The target is nucleoside diphosphate kinase from Oleidesulfovibrio alaskensis.

Target sequence: MAERTFAIIKPDATRRNLEGPILSVIQQNGLRVVAMKKMRLTREQAEGFYHVHKERPFFASLTDFMTSGPIVAMVLEGDNAVARWRELMGATNPENAAEGTIRRQFAEGLEANSVHGSDAAETAAFEMGYFFNAMEITG

Starting minibinder sequence: QNANGAEVLGKDDWEMIIGMYMYVKKNYGKEAADEFYKKVYEAMKKYSDADEIMKAAEKIFEEVKRSN

Computed backbone of the complex, before any changes:
Amino acid sequence: MAERTFAIIKPDATRRNLEGPILSVIQQNGLRVVAMKKMRLTREQAEGFYHVHKERPFFASLTDFMTSGPIVAMVLEGDNAVARWRELMGATNPENAAEGTIRRQFAEGLEANSVHGSDAAETAAFEMGYFFNAMEITG
Amino acid sequence: QNANGAEVLGKDDWEMIIGMYMYVKKNYGKEAADEFYKKVYEAMKKYSDADEIMKAAEKIFEEVKRSN
């Protein structure tokens, strides 16, 4: 049974016009894009995304980064999509990302690592519902 | 990868580490931020438990703030 996960192409990648190359890697590696939209997060939307960190001194750094430019939010589908997307993204620090991963190819640093992916099925469910209504997830 | 501790870290954990890195970089410069992450990365090699890694990361973060 196909699994779904949530993904983001982050502002550090969109400002470099990397949407196409990243989508190509996704689609060549067994994941279907079943929802996709380009958007600019408001501060309030970014604060909601990062709500667990709202009392931390670095909260503004996270929300400033994610609101610094457009993102592409996506729902990806495939066998073990949560794990497969995380594997395809590569290690969070691109210096440690394996060959062929998105972060090895495109990321600029730990804080500018090009992509986001949900870490578990529960997280994926929350993030998909945060960004998309059911009519936007087309299969 | 031999840093198997990194594999046990979830979304919230990585966001904390990245947020701390960004905070250190903004307030104390890139060299301090890179040293912060280097120490956190050593903790990821040392521990296989996410709670121990994050405890170390928070301790390192506080040490950087205290030292600057």

All structures and binding outcomes here are computed estimates that no experiment has tested.

We begin with the binder's Ile18, which rests against the target's Leu110 and Glu111. What verdict would you give I18A?

Result: Unfavourable; predicted binding falls far below that of the parent sequence, our best design so far. Ala18 only grazes Leu110. Elsewhere, binder Tyr37 gains a hydrogen bond to target Asn93, while binder Lys11 loses its packing against target Phe49 and Glu127. A methyl group is probably too small to fill the space isoleucine leaves.

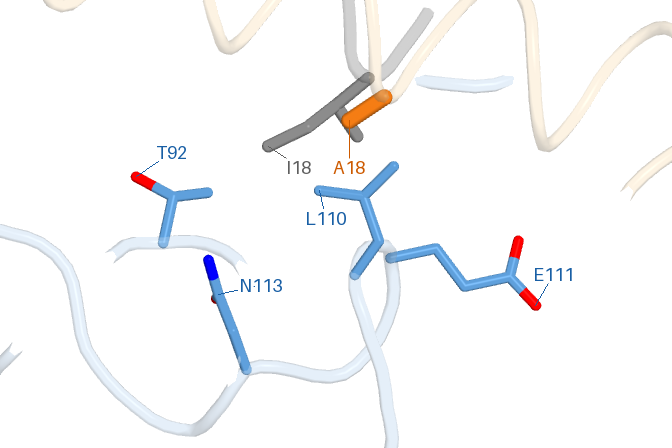
I18A near target Leu110 and Glu111, with the old side chain gray, the new one orange and target residues blue. Throughout, dashed lines are the polar contacts of just the one model drawn; a bond that most other predictions lack is treated as absent in the text.

Binder Lys11 meets target Phe49, His116 and Asp119 and forms a salt bridge with Glu127. Binder Met22 touches target Ser61, Phe65 and Glu111. If I change both along with Ile18, making K11G+I18Q+M22Q, does binding go down?

Result: Yes, it is predicted to drop steeply. Gly11 loses the salt bridge, and Gln22 retains only Phe65. Gln18 trades packing for hydrogen bonds to target Lys10 and the backbone of Leu110 and Glu111. These bonds may not repay the lost packing, but we cannot blame any single mutation.

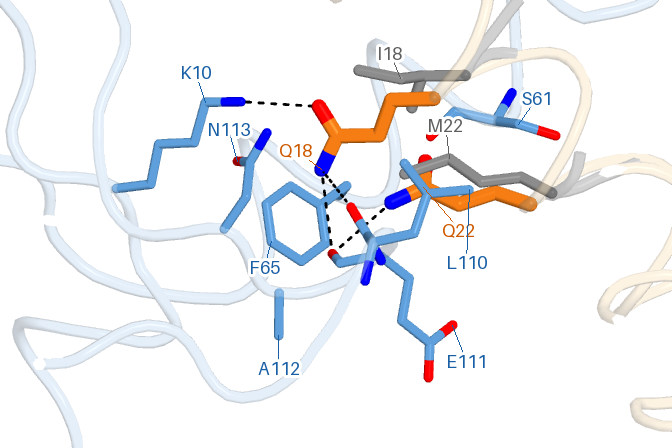
I18Q and M22Q with target Lys10, Phe65, Leu110 and Glu111.

Binder Glu15 lies against target Tyr50 and His53 and hydrogen-bonds to the histidine. Binder Met20 contacts target Phe58, and Leu9, in a binder loop, brushes target Arg86. Gain, loss or no change from L9K+E15D+M20L?

Result: A large predicted loss. The mutant cannot be placed reliably on the target. Aspartate may be too short to reach His53, though the other mutations could matter as much.

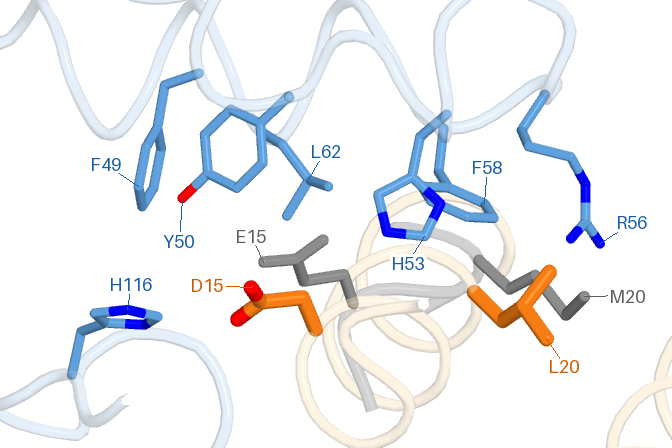
E15D and M20L with target Tyr50, His53 and Phe58.

Now change only Glu15, the partner of target Tyr50 and His53. Is E15L something I'd regret ordering?

Result: Probably; predicted binding gets much worse, and no dependable bound arrangement emerges. Leucine's side chain cannot hydrogen-bond to His53, suggesting that this site needs a polar tip at glutamate's reach.

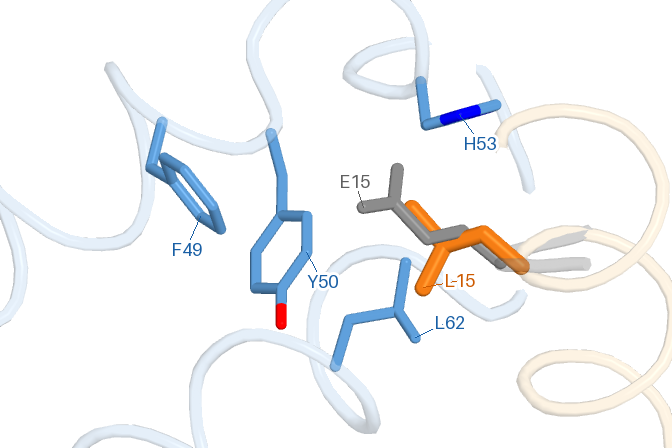
E15L among target Phe49, Tyr50, His53 and Leu62.

Return to binder Lys11, paired with target Glu127. Would you estimate that K11R strengthens, weakens or preserves binding?

Result: Weakens it greatly, by this estimate, leaving the binder's position uncertain. Arginine keeps the positive charge, so the trouble may be fitting its broad end group near target Asp119 and Glu127.

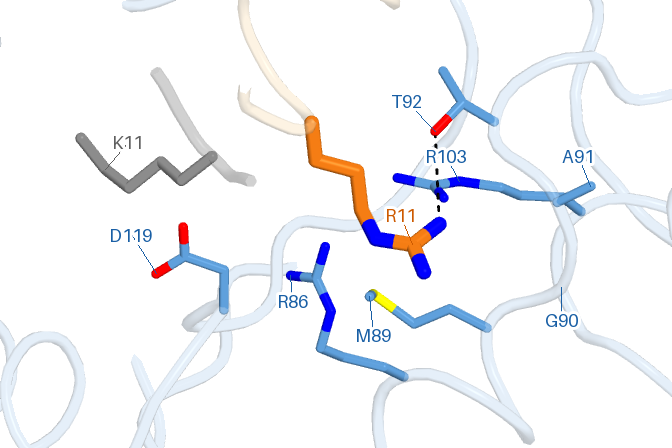
K11R with target Arg86, Thr92, Arg103 and Asp119.

Binder Met16 leans on target Arg56 and Phe58. Pick the word for the M16D mutant's binding: stronger or weaker?

Result: Much weaker, in the prediction. You might expect aspartate to pair with Arg56, but no convincing complex appears. Placing a negative charge beside the Phe58 ring may cost too much.

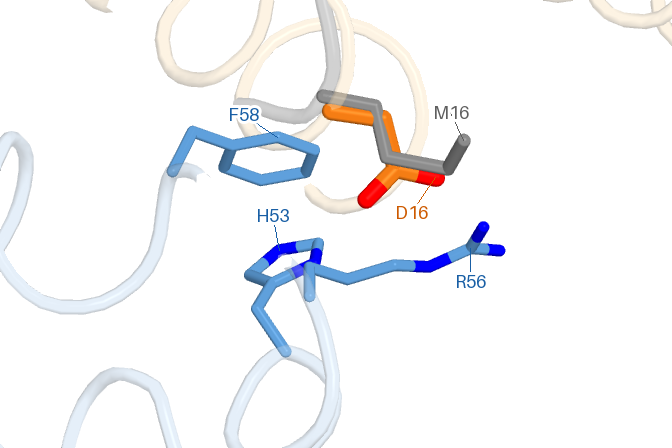
M16D overlaid on the parent sequence's pose, with target His53, Arg56 and Phe58.

Further along the first helix, binder Lys25 forms a salt bridge with target Glu111. What is your verdict on K25N?

Result: Unfavourable; computed binding goes down sharply, with no trustworthy placement. Asparagine is short and neutral, so losing the salt bridge is the likely cause. The starting design remains the parent sequence.

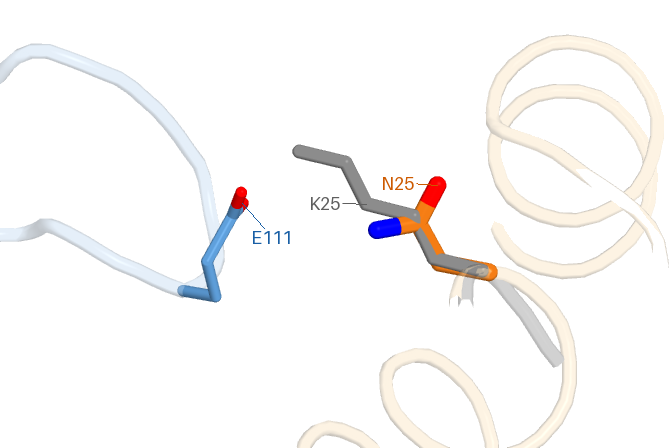
K25N overlaid on the parent sequence's pose, beside target Glu111.

Binder Tyr21 lays its ring against target Leu110 and Glu111. So if I introduce Y21H, does binding go down?

Result: No, predicted binding goes up, and this mutant becomes the parent sequence. His21 keeps that packing and adds a hydrogen bond to Glu111. The backbone of binder Met22 now bonds to Glu111 too, although binder Lys11 loses contact with target Phe49. The smaller ring seems to suit a target loop that offers both a greasy surface and a carboxylate.

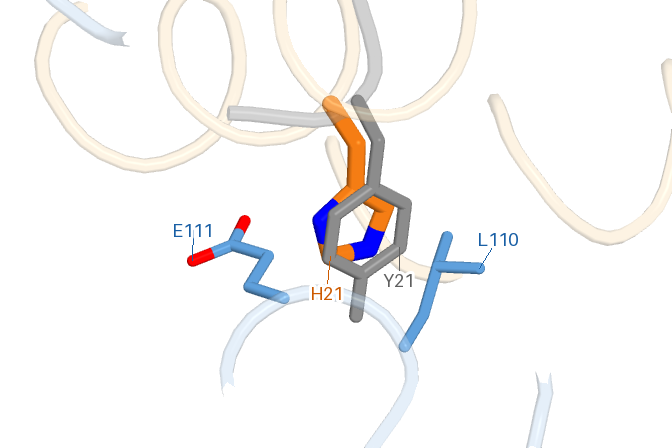
Y21H beside target Leu110 and Glu111.

In this new parent sequence, Asp12 only skims target Val52, His53 and Asp119. Gain, loss or no change from D12N?

Result: Essentially no predicted change, so Asp12 stays. Asn12 settles against Val52, and the negative charge appears dispensable.

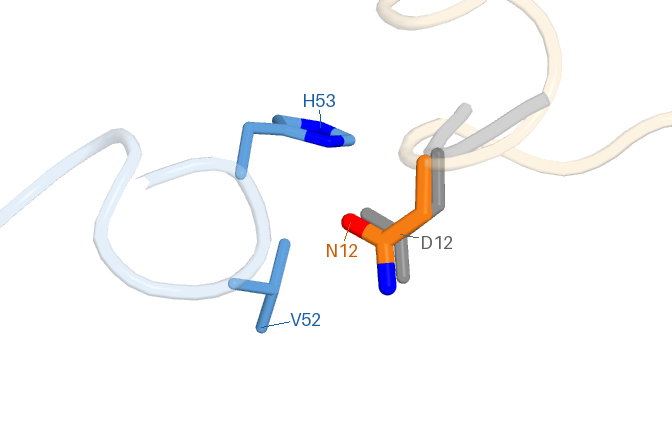
D12N near target Val52 and His53.

On the binder's third helix, Glu58 makes a salt bridge with target Arg56. Would I regret ordering E58Q?

Result: Not really; predicted binding is about the same, and we keep the parent sequence. Gln58 hardly reaches Arg56, while binder Met16 gains packing against target His53 and Arg56. Either the bridge contributes little or that packing compensates.

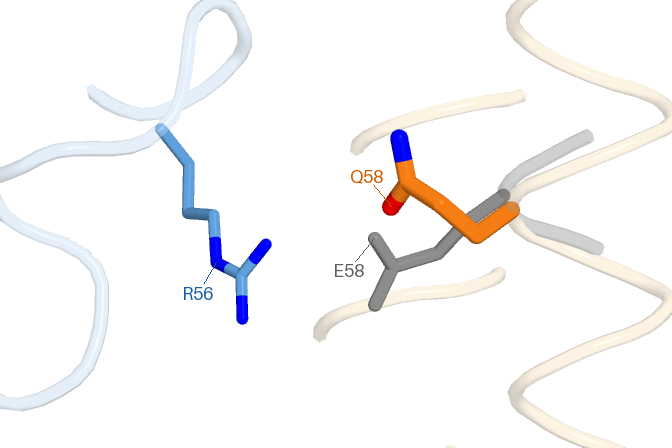
E58Q beside target Arg56.

Gly10, in a binder loop, makes glancing contact with target Asp119. What is your best estimate: does G10S strengthen, weaken or preserve binding?

Result: Preserves it, by this estimate, and the mutation is not carried forward. Ser10 touches Asp119 just as lightly, so its hydroxyl apparently adds little.

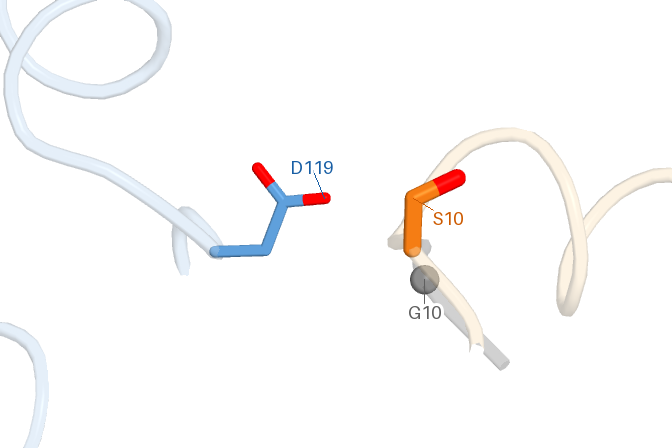
G10S beside target Asp119.

Gln1, at the binder's tip, has no lasting contact with the target. Which word fits Q1F binding: stronger or weaker?

Result: Neither; it is predicted to be about equal, and Gln1 stays. Phe1 finds no steady partner either, which probably explains why the added ring makes no difference.

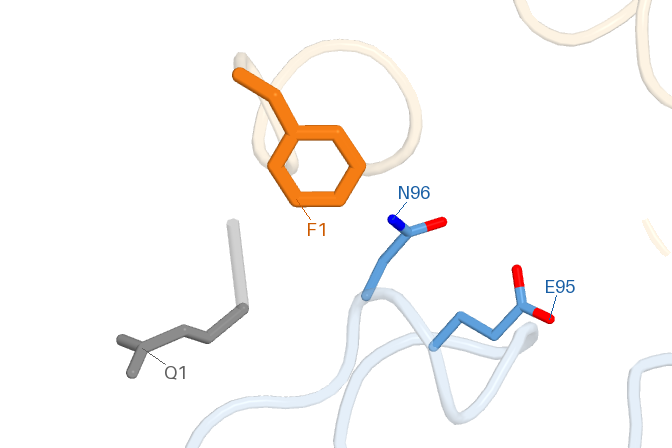
Q1F with the old binder overlaid on the new pose, showing target Glu95 and Asn96.

Binder Met20 sits against target Phe58. How would you judge M20R?

Result: Unfavourable; predicted binding falls a long way, and the complex cannot be modelled with confidence. Arginine puts a charge at a hydrophobic contact and may also be repelled by target Arg56.

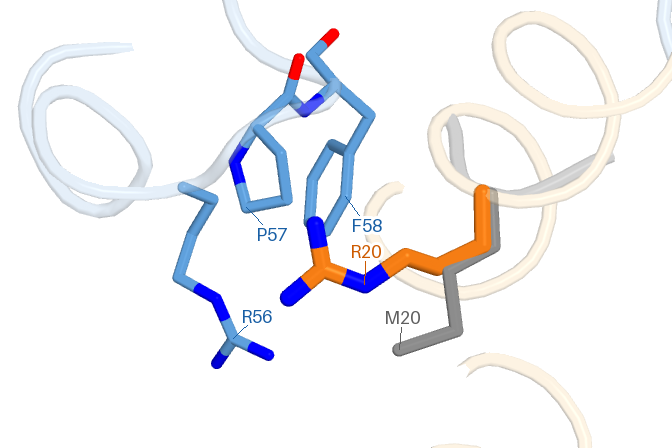
M20R overlaid on the parent sequence's pose, with target Arg56, Pro57 and Phe58.

Binder Lys11 now touches target Asp119 and Thr123 while bridging to Glu127. Binder Met16 contacts target Phe58, and binder Tyr23 covers target Pro57 and Phe58. If I introduce K11Q+M16S+Y23F, does binding go down?

Result: No, it rises in the prediction, and all three mutations enter the parent sequence. Gln11 keeps the hydrogen bond from its own backbone to Asp119, adds one to the Asp119 backbone and hydrogen-bonds to Glu127. Ser16 only brushes target His53 and Phe58, while Phe23 preserves the ring's contacts. Glutamine's bonding is a plausible source of the gain, but these mutations are not tested separately.

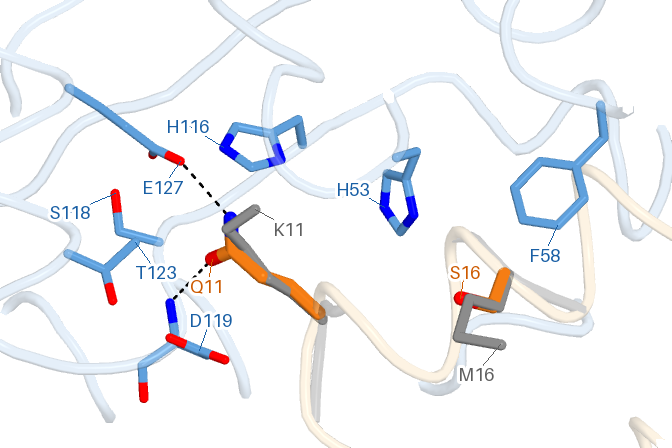
K11Q and M16S with target His53, Phe58, Asp119 and Glu127.

Binder Phe23 and Phe61 both press against target Pro57 and Phe58. On the binder's second helix, Tyr37 hydrogen-bonds to target Asn93 and touches Leu110. Gain, loss or no change from F23L+Y37F+F61I?

Result: A predicted loss. Leu23 holds only Pro57, Ile61 has no stable target contact, and Phe37 touches Asn93 and Leu110 without the hydrogen bond. Reduced cover over Pro57 and Phe58, the missing hydroxyl, or both could be responsible.

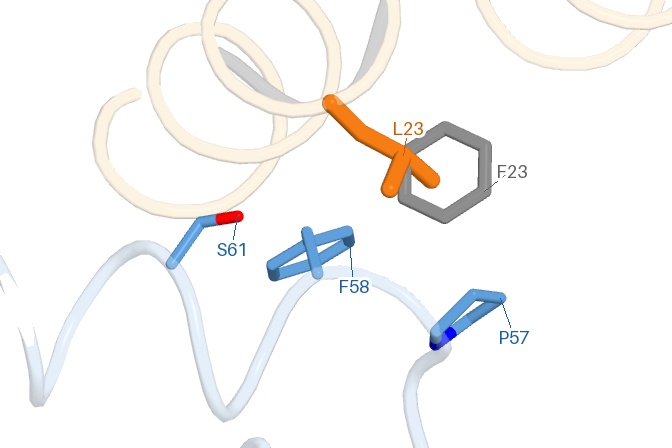
F23L with target Pro57, Phe58 and Ser61.

Binder Glu15 still bonds to target His53, binder Tyr41 grazes target Asn96, and binder Phe61 covers target Pro57 and Phe58. Is E15M+Y41R+F61L an order I'd regret?

Result: Probably; modelled binding is far worse. Met15 lies against target Tyr50 and His53 but loses the hydrogen bond. Leu61 loses steady contact, and binder Gln11 gives up its bond to the target's Asp119 backbone. A new salt bridge from Arg41 to target Glu95 does not rescue the mutant. This fits a need for glutamate at position 15, though the blame may be shared.

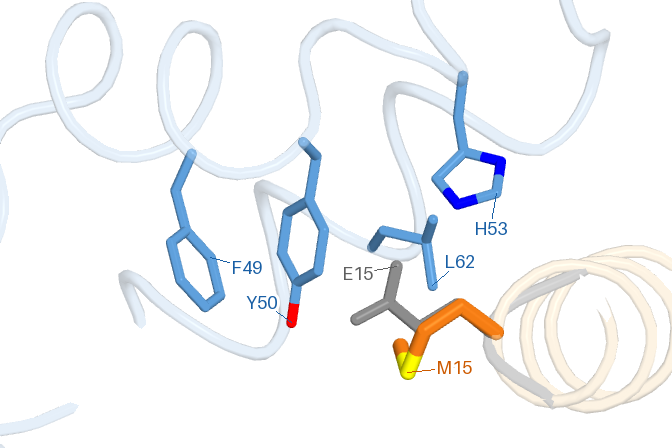
E15M among target Phe49, Tyr50, His53 and Leu62.

Binder Gly19, within the first helix, lightly touches target Phe58 and Leu62. Do you expect G19A to strengthen, weaken or preserve binding?

Result: Weakens it severely, by this estimate. Ala19 makes fuller contact with both residues, but binder Gln11 loses its hydrogen bonds to target Glu127 and the Asp119 backbone. Binder Asp12 gains a backbone hydrogen bond to Asp119 while bringing their negative charges close. Alanine usually favours helices, yet here its methyl group may wedge the helix out of position.

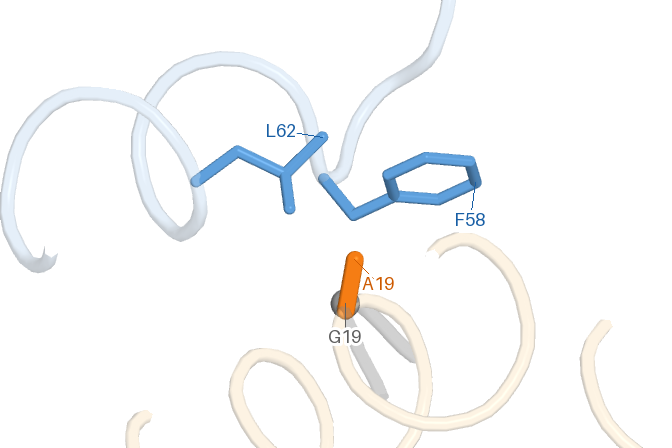
G19A beside target Phe58 and Leu62.

On either side of that glycine, binder Trp14 contacts target Thr92 and Leu110, and binder Met22 nestles among target Ser61, Leu62, Phe65 and Glu111. Pick the word for W14H+G19W+M22I binding: stronger or weaker?

Result: Far weaker, as predicted, with no reliable bound structure to inspect. If alanine crowds position 19, tryptophan should crowd it more, although shrinking Trp14 or branching position 22 may also hurt.

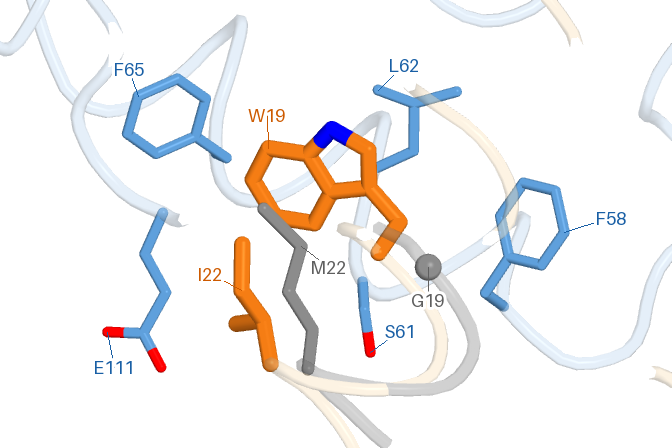
G19W and M22I with target Phe58, Ser61, Leu62, Phe65 and Glu111.

The best design overall carries K11Q+M16S+Y21H+Y23F. It is predicted to bind far better than the starting design, and its interface is modelled with confidence.

Final sequence: QNANGAEVLGQDDWESIIGMHMFVKKNYGKEAADEFYKKVYEAMKKYSDADEIMKAAEKIFEEVKRSN

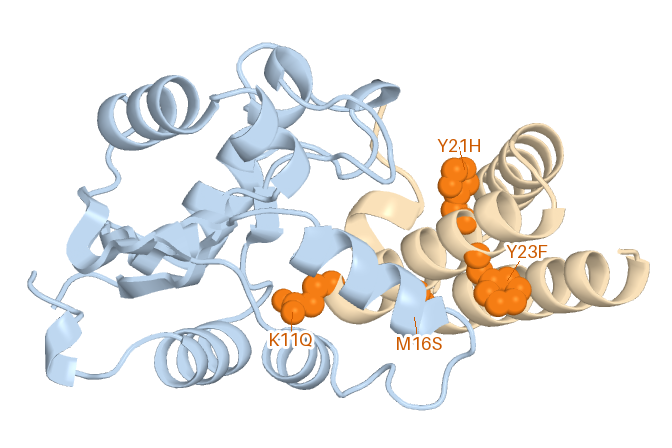
The whole final complex, with the target pale blue, the binder pale orange and the side chains changed by K11Q+M16S+Y21H+Y23F as orange spheres.

So what does this target want? The predictions favour a binder whose first helix carries most of the interface. At the target's Leu110 and Glu111, they favour hydrophobic bulk from binder Ile18, a hydrogen-bonding ring from His21 and a positive charge from Lys25. Binder Glu15 supplies a hydrogen bond to target His53, and every mutant replacing it fares much worse. Binder Gln11 appears to suit target Asp119 and Glu127, though its support comes from a combined mutant.

Across target Pro57, Phe58, Leu62 and Phe65, the favoured binder surface is nonpolar: Met20, Met22 and the rings of Phe23 and Phe61, with Gly19 apparently allowing a close approach. Binder Trp14 and Tyr37 add contacts around target Thr92, Asn93 and Leu110. The evidence for binder positions 14, 22, 23, 37 and 61 rests on contacts and combined mutations, so their individual weights are uncertain.

Binder positions 1, 10, 12 and 58 tolerate the changes tried, without predicted benefit. The predictions argue against enlarging Gly19, trimming Ile18, replacing Glu15 or Lys25, and placing aspartate at position 16 or arginine at position 11 or 20.